# Reading the interface between a minibinder and cystatin-B

Target, cystatin-B: MVDRLGGYSDIKPATDETQNICDAVKSNVEENTNKTYLEFKAVEYRVQIVAGVNYLIKVHVGGSDFLHMYVFQGPLLEGKADTKLKRVERHKNEDPLEPIRPYS

Starting design, an 89-residue minibinder: ENEEERIKRILKDLESLKESIKNSKDIDQKIAYGMNFLYYLHEILPEEISFDEFMEKLKEIDPEVYDVIKEDVKKFKNFKEFLEWFESQ

This is the structural model for those sequences.
Amino acid sequence: MVDRLGGYSDIKPATDETQNICDAVKSNVEENTNKTYLEFKAVEYRVQIVAGVNYLIKVHVGGSDFLHMYVFQGPLLEGKADTKLKRVERHKNEDPLEPIRPYS
Amino acid sequence: ENEEERIKRILKDLESLKESIKNSKDIDQKIAYGMNFLYYLHEILPEEISFDEFMEKLKEIDPEVYDVIKEDVKKFKNFKEFLEWFESQ
């Protein structure tokens, strides 16, 4: 599914880039949830085009536990992206990756 | 920040976006970076540059991204409508 203007895209399988985004915010997620994750594998995502890029990412964190992460990414500046964790939710695999309004 | 510093900052952002487009293997991410490239490019180019000319700069970076974005932006009557939409997100 091609990314659409306005709103979040349809669900897409995670890519290596999706995983890179997750890795960039992993410490923030761990601080937010008070957990250390040995498994932190992006499995699906949706993307929303804004001034920057919003991601909604489904992440497997072991067993039957998943996270839905809202991440904002600006352009790379001198080799470093402005990537910010906006929200994290704890979920199960059967919970749909449905957008809710992120922090604003 | 004076105008020279602003232009230098935006030029660095544009170079980062060009690299993000080239290095991404996800077409949806490429499209998102491409839309942002068009937005930031307009911040430093003269107002009289047409939508087609902005699109040609994107084509030089990545023809596949250009082809997809060209289709996506057809819902806008002109570049100003695209900018207004982009800024409202």

The site on this cysteine protease inhibitor includes an N-terminal segment (Arg4, Leu5), a hairpin (Val47 to Val53) and a loop (Gly74 to Glu78), with Lys12, Glu17, Tyr55 and Gln73 alongside. All structures and outcomes here are computed, not measured.

Each trial mutates the reference, the best design so far, and is compared with it. Mutated residues belong to the binder, and the residues they touch belong to the target.

## The hairpin tip and the neighbouring loop

Trial 1 makes p.Gln89Asn at the binder's C-terminus, where glutamine rests against Val50. The design ranks about level, and the reference stays. Asparagine still reaches Val50, so the shorter amide seems to serve equally well.

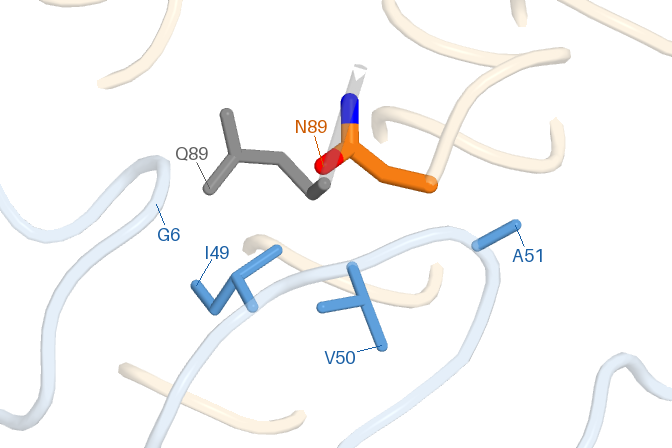
The p.Gln89Asn site near target Val50 and Ala51, with the old side chain gray, the new one orange and target residues blue. Dashes in these pictures mark polar contacts in a single prediction; a bond that most other predictions lack is treated as absent in the text.

Trial 2 tests p.Tyr33Trp in helix 2, replacing a tyrosine that hydrogen-bonds to Gln73. The mutation is predicted to strengthen binding greatly and becomes the reference. Tryptophan lies across Gln73, Gly74 and Pro75. Glycine leaves the backbone exposed, and covering this stretch with a broad ring probably outweighs the lost hydrogen bond.

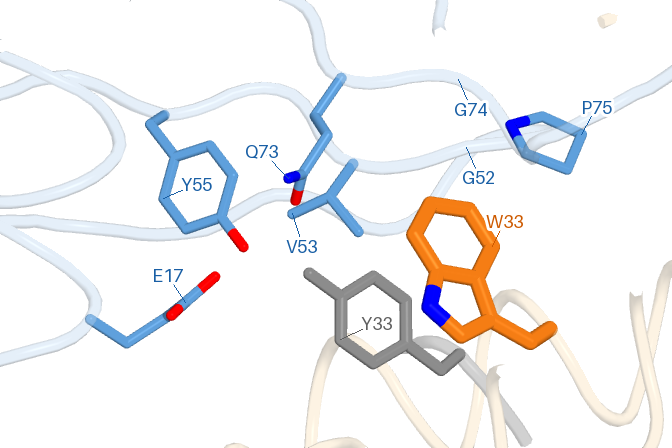
Close-up of p.Tyr33Trp with target Gln73, Gly74 and Pro75.

In trial 3, p.Asp13Leu replaces a helix 1 aspartate that touches Leu77 and hydrogen-bonds to the Glu78 backbone, despite that residue's like charge. The design ranks far lower and is dropped. Leucine contacts Pro75 instead. Removing the repulsion apparently cannot make up for losing the aspartate's hold on the loop.

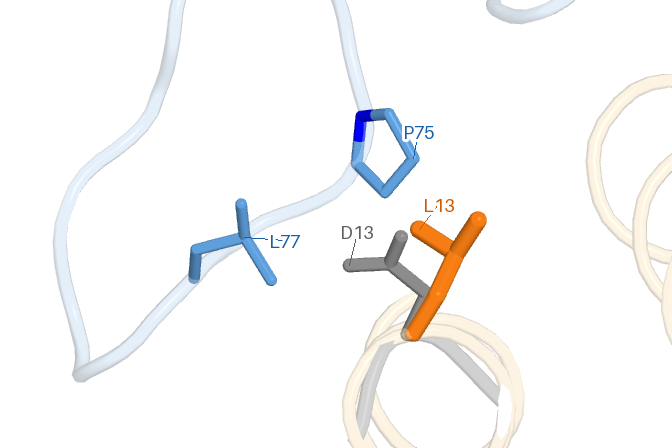
The p.Asp13Leu site beside target Pro75 and Leu77, with the old binder laid onto the new pose.

Trial 4 introduces p.Ser16Phe, also in helix 1, where serine hydrogen-bonds to the Leu76 backbone. Predicted binding weakens. Phenylalanine meets Leu76 and Gly79, but the bond is gone and binder Leu17 leaves Leu77. The ring may be too bulky for so close an approach.

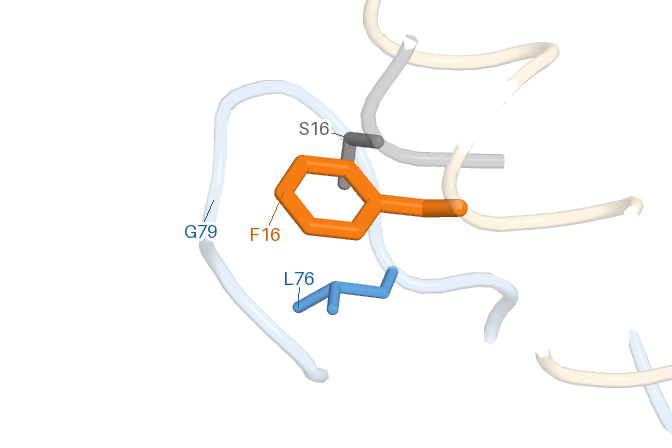
Close-up of p.Ser16Phe with target Leu76 and Gly79.

## The basic patch

Trial 5, p.Asp28Arg, reverses the charge of a helix 2 residue that forms salt bridges with Arg4 and Lys12 and touches Val47. It ranks lower. Arginine hydrogen-bonds to the backbone of Arg4 and Gly7 and lies against Ser9, Val47 and Ile49. These contacts probably do not repay putting a positive charge between two others.

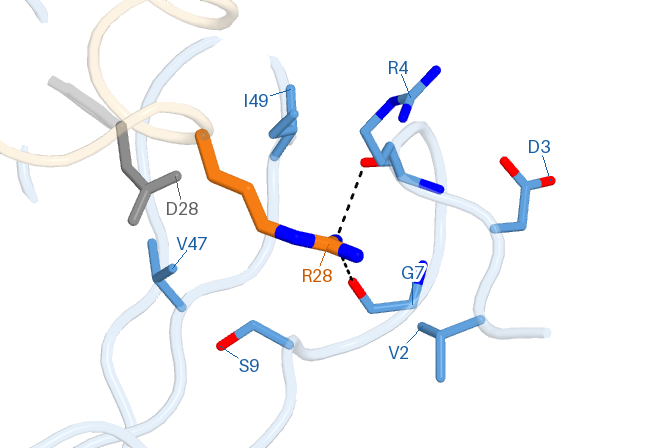
Close-up of p.Asp28Arg with target Arg4, Gly7, Ser9, Val47 and Ile49.

Trial 6 replaces the same bridging aspartate with a neutral amide, p.Asp28Gln. This is predicted to weaken binding. Glutamine touches Lys12 and Val47 but forms no salt bridge. Together, the two variants suggest that the negative charge itself matters.

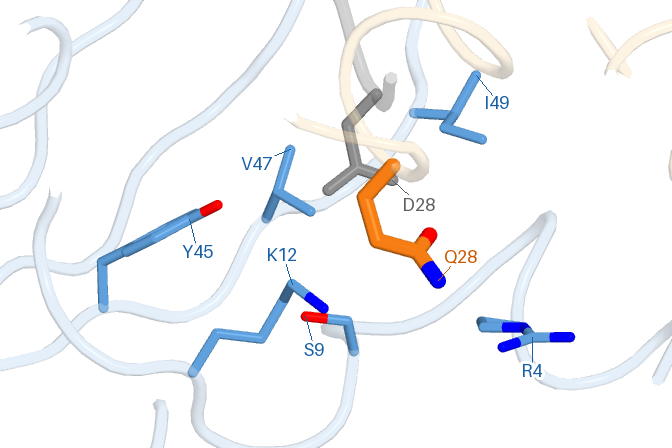
Close-up of p.Asp28Gln with target Arg4, Lys12 and Val47.

## Along the loop and the hairpin

Trial 7 combines p.Arg9Lys/p.Asn36Gln/p.Phe86Leu, in helices 1, 2 and 5. The original residues touch Glu78, Pro75 and Ala51, respectively. The combination ranks far lower. Lys9 has no stable partner, Gln36 moves to Ala51, and Leu86 only grazes Val50. Both loop and hairpin seem less well held, though no single mutation can be blamed.

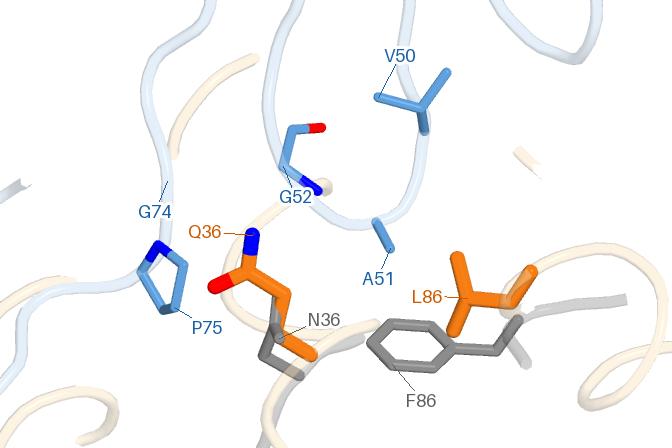
The p.Asn36Gln and p.Phe86Leu sites with target Val50, Ala51 and Pro75.

Trial 8 brings p.Asp13Asn/p.Val68Ile/p.Phe86Gln. Asp13 holds Leu77 and Glu78, Val68 in helix 4 brushes Arg4, and Phe86 sits on Ala51. Predicted binding is much weaker. Asn13 hydrogen-bonds to the backbone of Leu76 and Glu78 and Gln86 to that of Ala51, while Ile68 has no lasting contact. The pose shifts, and binder Asp28 loses its bridge to Lys12, so the new bonds may come at the expense of the overall fit.

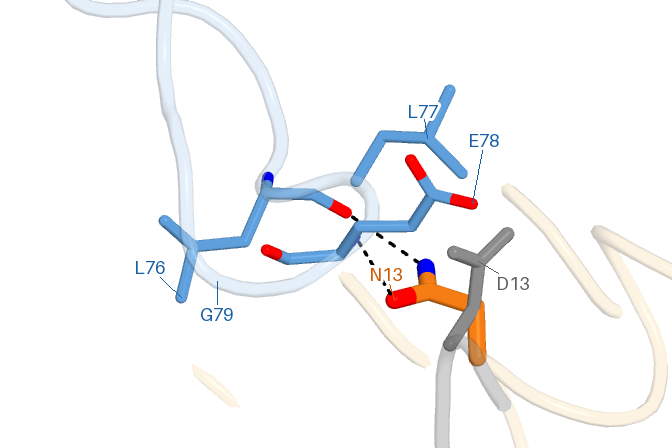
Close-up of p.Asp13Asn with target Leu76, Leu77 and Glu78.

Trial 9, p.Ser16Asn, revisits the serine bonded to the Leu76 backbone. The variant ranks lower. Asparagine touches Leu76 without making that bond, suggesting that polarity is no substitute for serine's small size.

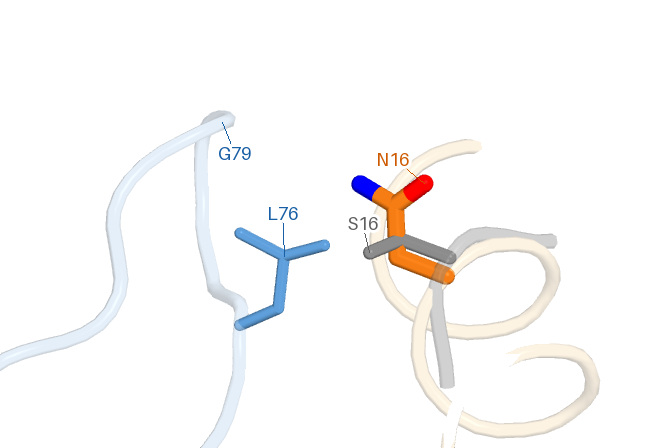
Close-up of p.Ser16Asn with target Leu76 and Gly79.

## The strand face and the hairpin

In trial 10, p.Gln29Ile removes a helix 2 glutamine that hydrogen-bonds to Glu17, Tyr55 and Gln73. The design ranks higher and takes over as the reference. Isoleucine settles against Val47, Val53 and Tyr55, while binder Ser24 picks up a hydrogen bond to Glu17. Burying this hydrophobic surface is probably worth more than polar bonds that compete with water. Binder Ser16 now touches Leu76 without its hydrogen bond.

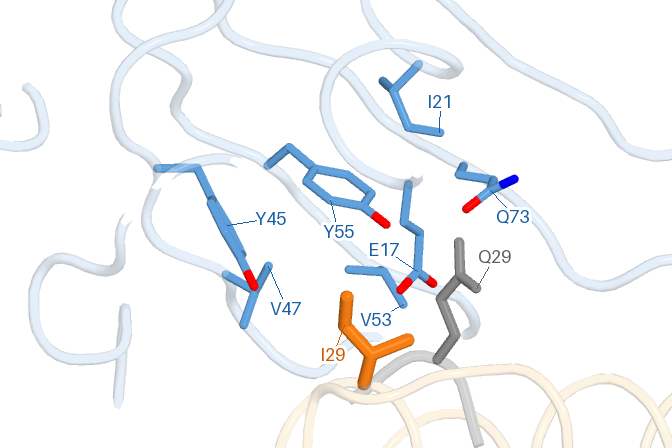
Close-up of p.Gln29Ile with target Glu17, Val47, Val53 and Tyr55.

Trial 11 applies p.Glu48Gly/p.Phe54Val/p.Phe86Trp. Glu48, in a loop, and Phe54, in helix 3, have no stable target contacts, while Phe86 touches Ala51. The set is predicted to strengthen binding, and all three mutations are carried forward. Trp86 covers Ile49, Val50 and Ala51, and the other two positions still lack partners. Wider coverage of the nonpolar hairpin tip is a plausible reason, but no variant separates the three effects.

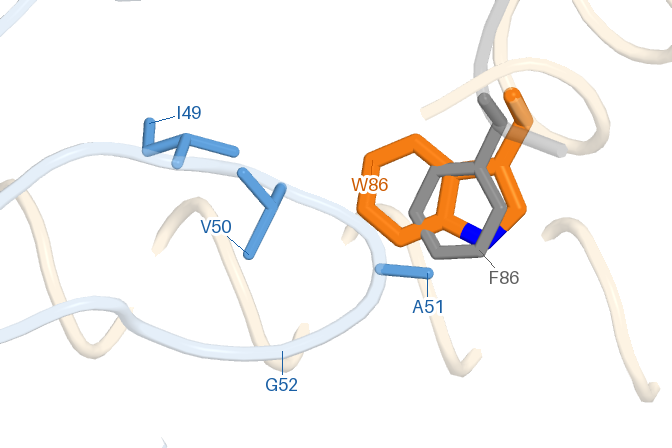
Close-up of p.Phe86Trp with target Ile49, Val50 and Ala51.

## The loop and its surroundings

Trial 12 tries p.Ser16Ile on the serine resting against Leu76. It ranks below the reference. Isoleucine reaches Leu76 and Gly79, while binder Asp13 slips off Leu77. All three larger replacements have ranked lower, which points to limited room here.

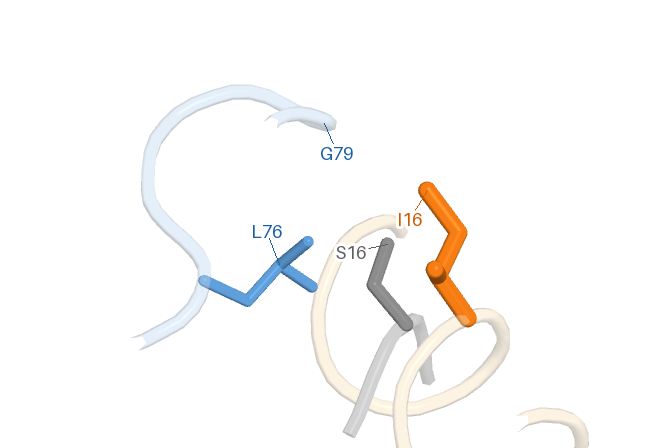
Close-up of p.Ser16Ile with target Leu76 and Gly79.

Trial 13 makes p.Asn36Gln alone, lengthening a side chain that touches Pro75. The model predicts weaker binding. Glutamine keeps Pro75 and adds a hydrogen bond to the Leu76 backbone, but binder Ile29 loses Val53 and binder Trp33 loses Gly52. The extra length may unsettle helix 2.

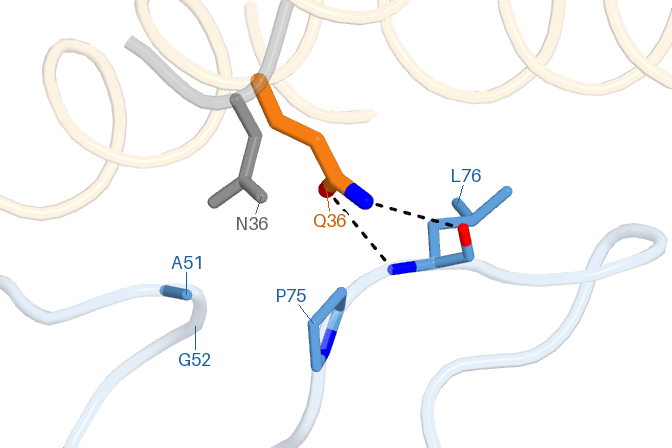
Close-up of p.Asn36Gln with target Pro75 and Leu76.

Trial 14 joins p.Arg9Lys/p.Leu17Val/p.Ala32Arg. Arg9 touches Glu78, Leu17 in helix 1 just reaches Pro75, and Ala32 in helix 2 sits against Ile49. The design ranks far lower. Its placement on the target is too uncertain for contacts to be read. A long, charged arginine could crowd the hairpin, but this is conjecture.

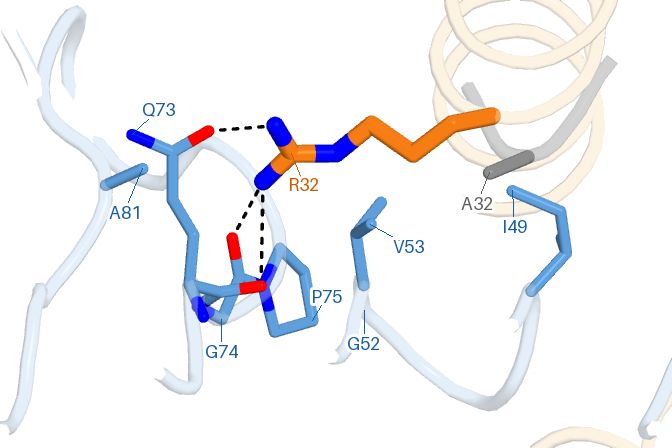
Close-up of p.Ala32Arg with target Ile49, Gly52 and Val53.

Trial 15 tests p.Arg9Lys/p.Asp13Val/p.Ser24Tyr. Arg9 and Asp13 engage the loop at Glu78, and Ser24, in a binder loop, hydrogen-bonds to Glu17. Predicted binding weakens sharply. Lys9 scarcely reaches Glu78, Val13 moves to Pro75, and Tyr24 lies against Glu17 while bonding to Gln73. Val13 echoes the leucine of trial 3, so losing the aspartate may contribute, although its effect is not isolated.

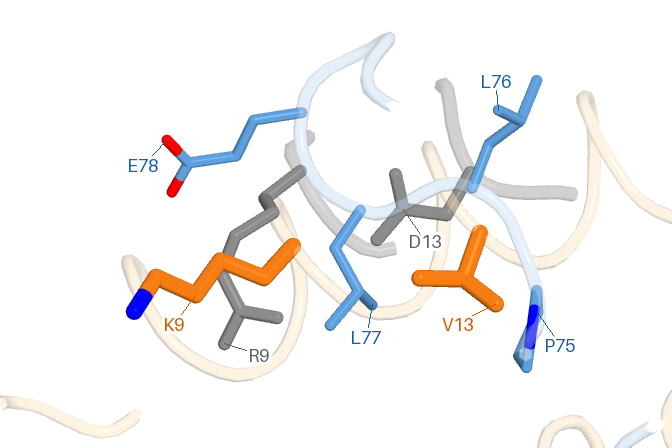
The p.Asp13Val and p.Arg9Lys sites with target Pro75, Leu77 and Glu78.

## Between hairpin and loop

Trial 16, p.Trp33Lys, replaces the ring that now spans Gly52, Val53, Gln73, Gly74 and Pro75. The variant ranks far lower. Lysine forms a salt bridge with Glu17, which seems poor compensation for uncovering that surface.

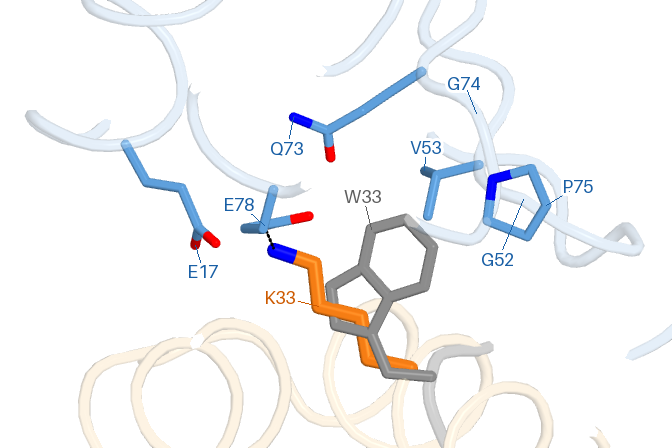
Close-up of p.Trp33Lys with target Glu17, Gly52, Val53 and Pro75.

Trial 17 puts arginine in place of the same ring, p.Trp33Arg. This is predicted to weaken binding greatly. Arginine hydrogen-bonds to Gln73, as the starting tyrosine did, and binder Ile29 loses Val47 and Val53. Across the four residues seen here, broad aromatic coverage appears to count for more than a polar bond.

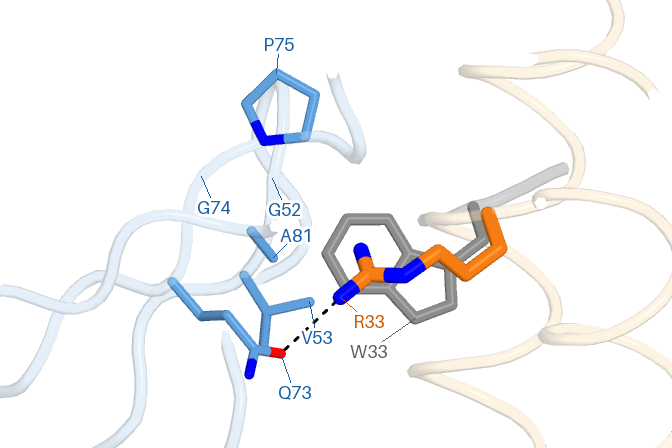
Close-up of p.Trp33Arg with target Gln73, Gly74 and Pro75.

## Helix 1

Trial 18 makes p.Leu11Arg at a position with no stable target contact. The ranking is essentially unchanged, and the reference stays. Arginine finds no partner either, which probably explains the tolerance.

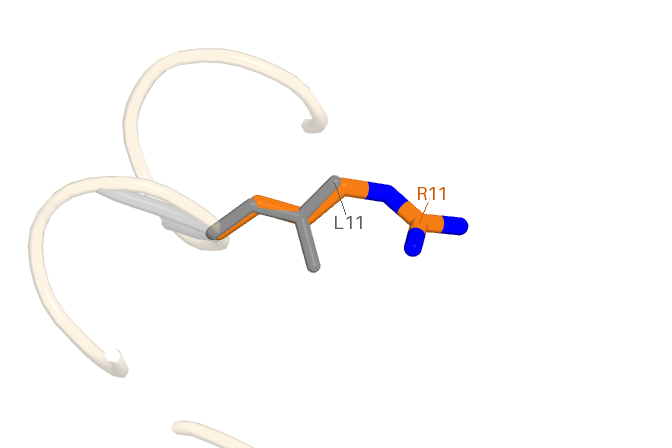
Close-up of p.Leu11Arg, with no target residue near enough to draw.

## The whole interface

The best design comes from trial 11 and carries p.Gln29Ile/p.Tyr33Trp/p.Glu48Gly/p.Phe54Val/p.Phe86Trp. It ranks far higher than the start, and its interface is predicted with confidence.

Final sequence: ENEEERIKRILKDLESLKESIKNSKDIDIKIAWGMNFLYYLHEILPEGISFDEVMEKLKEIDPEVYDVIKEDVKKFKNFKEFLEWWESQ

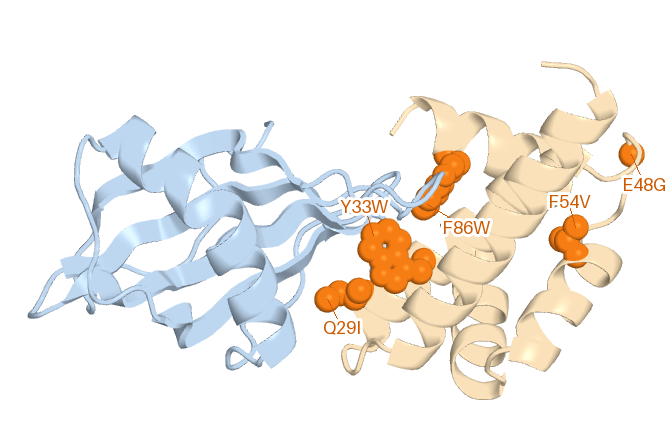
The final complex, target pale blue and binder pale orange, with side chains that differ from the start as orange spheres.

The predictions favor a hydrophobic centre with specific polar contacts around it. Binder position 33 wants tryptophan between the target's hairpin and loop, and position 29 a branched nonpolar side chain on Val47, Val53 and Tyr55. Tryptophan at 86 appears to suit the hairpin tip, though it was tested only with other mutations. Binder Met35, Phe76 and Trp85 cover the target's Leu5, but remain untested.

Around this centre, the predictions favor a negative charge at binder position 28, facing the target's Arg4 and Lys12. Along the target's loop, they favor aspartate at 13, a small serine at 16 and asparagine at 36. They argue against basic residues at 28 or 33, nonpolar ones at 13, larger ones at 16, and any new hydrogen bond that costs the surrounding fit.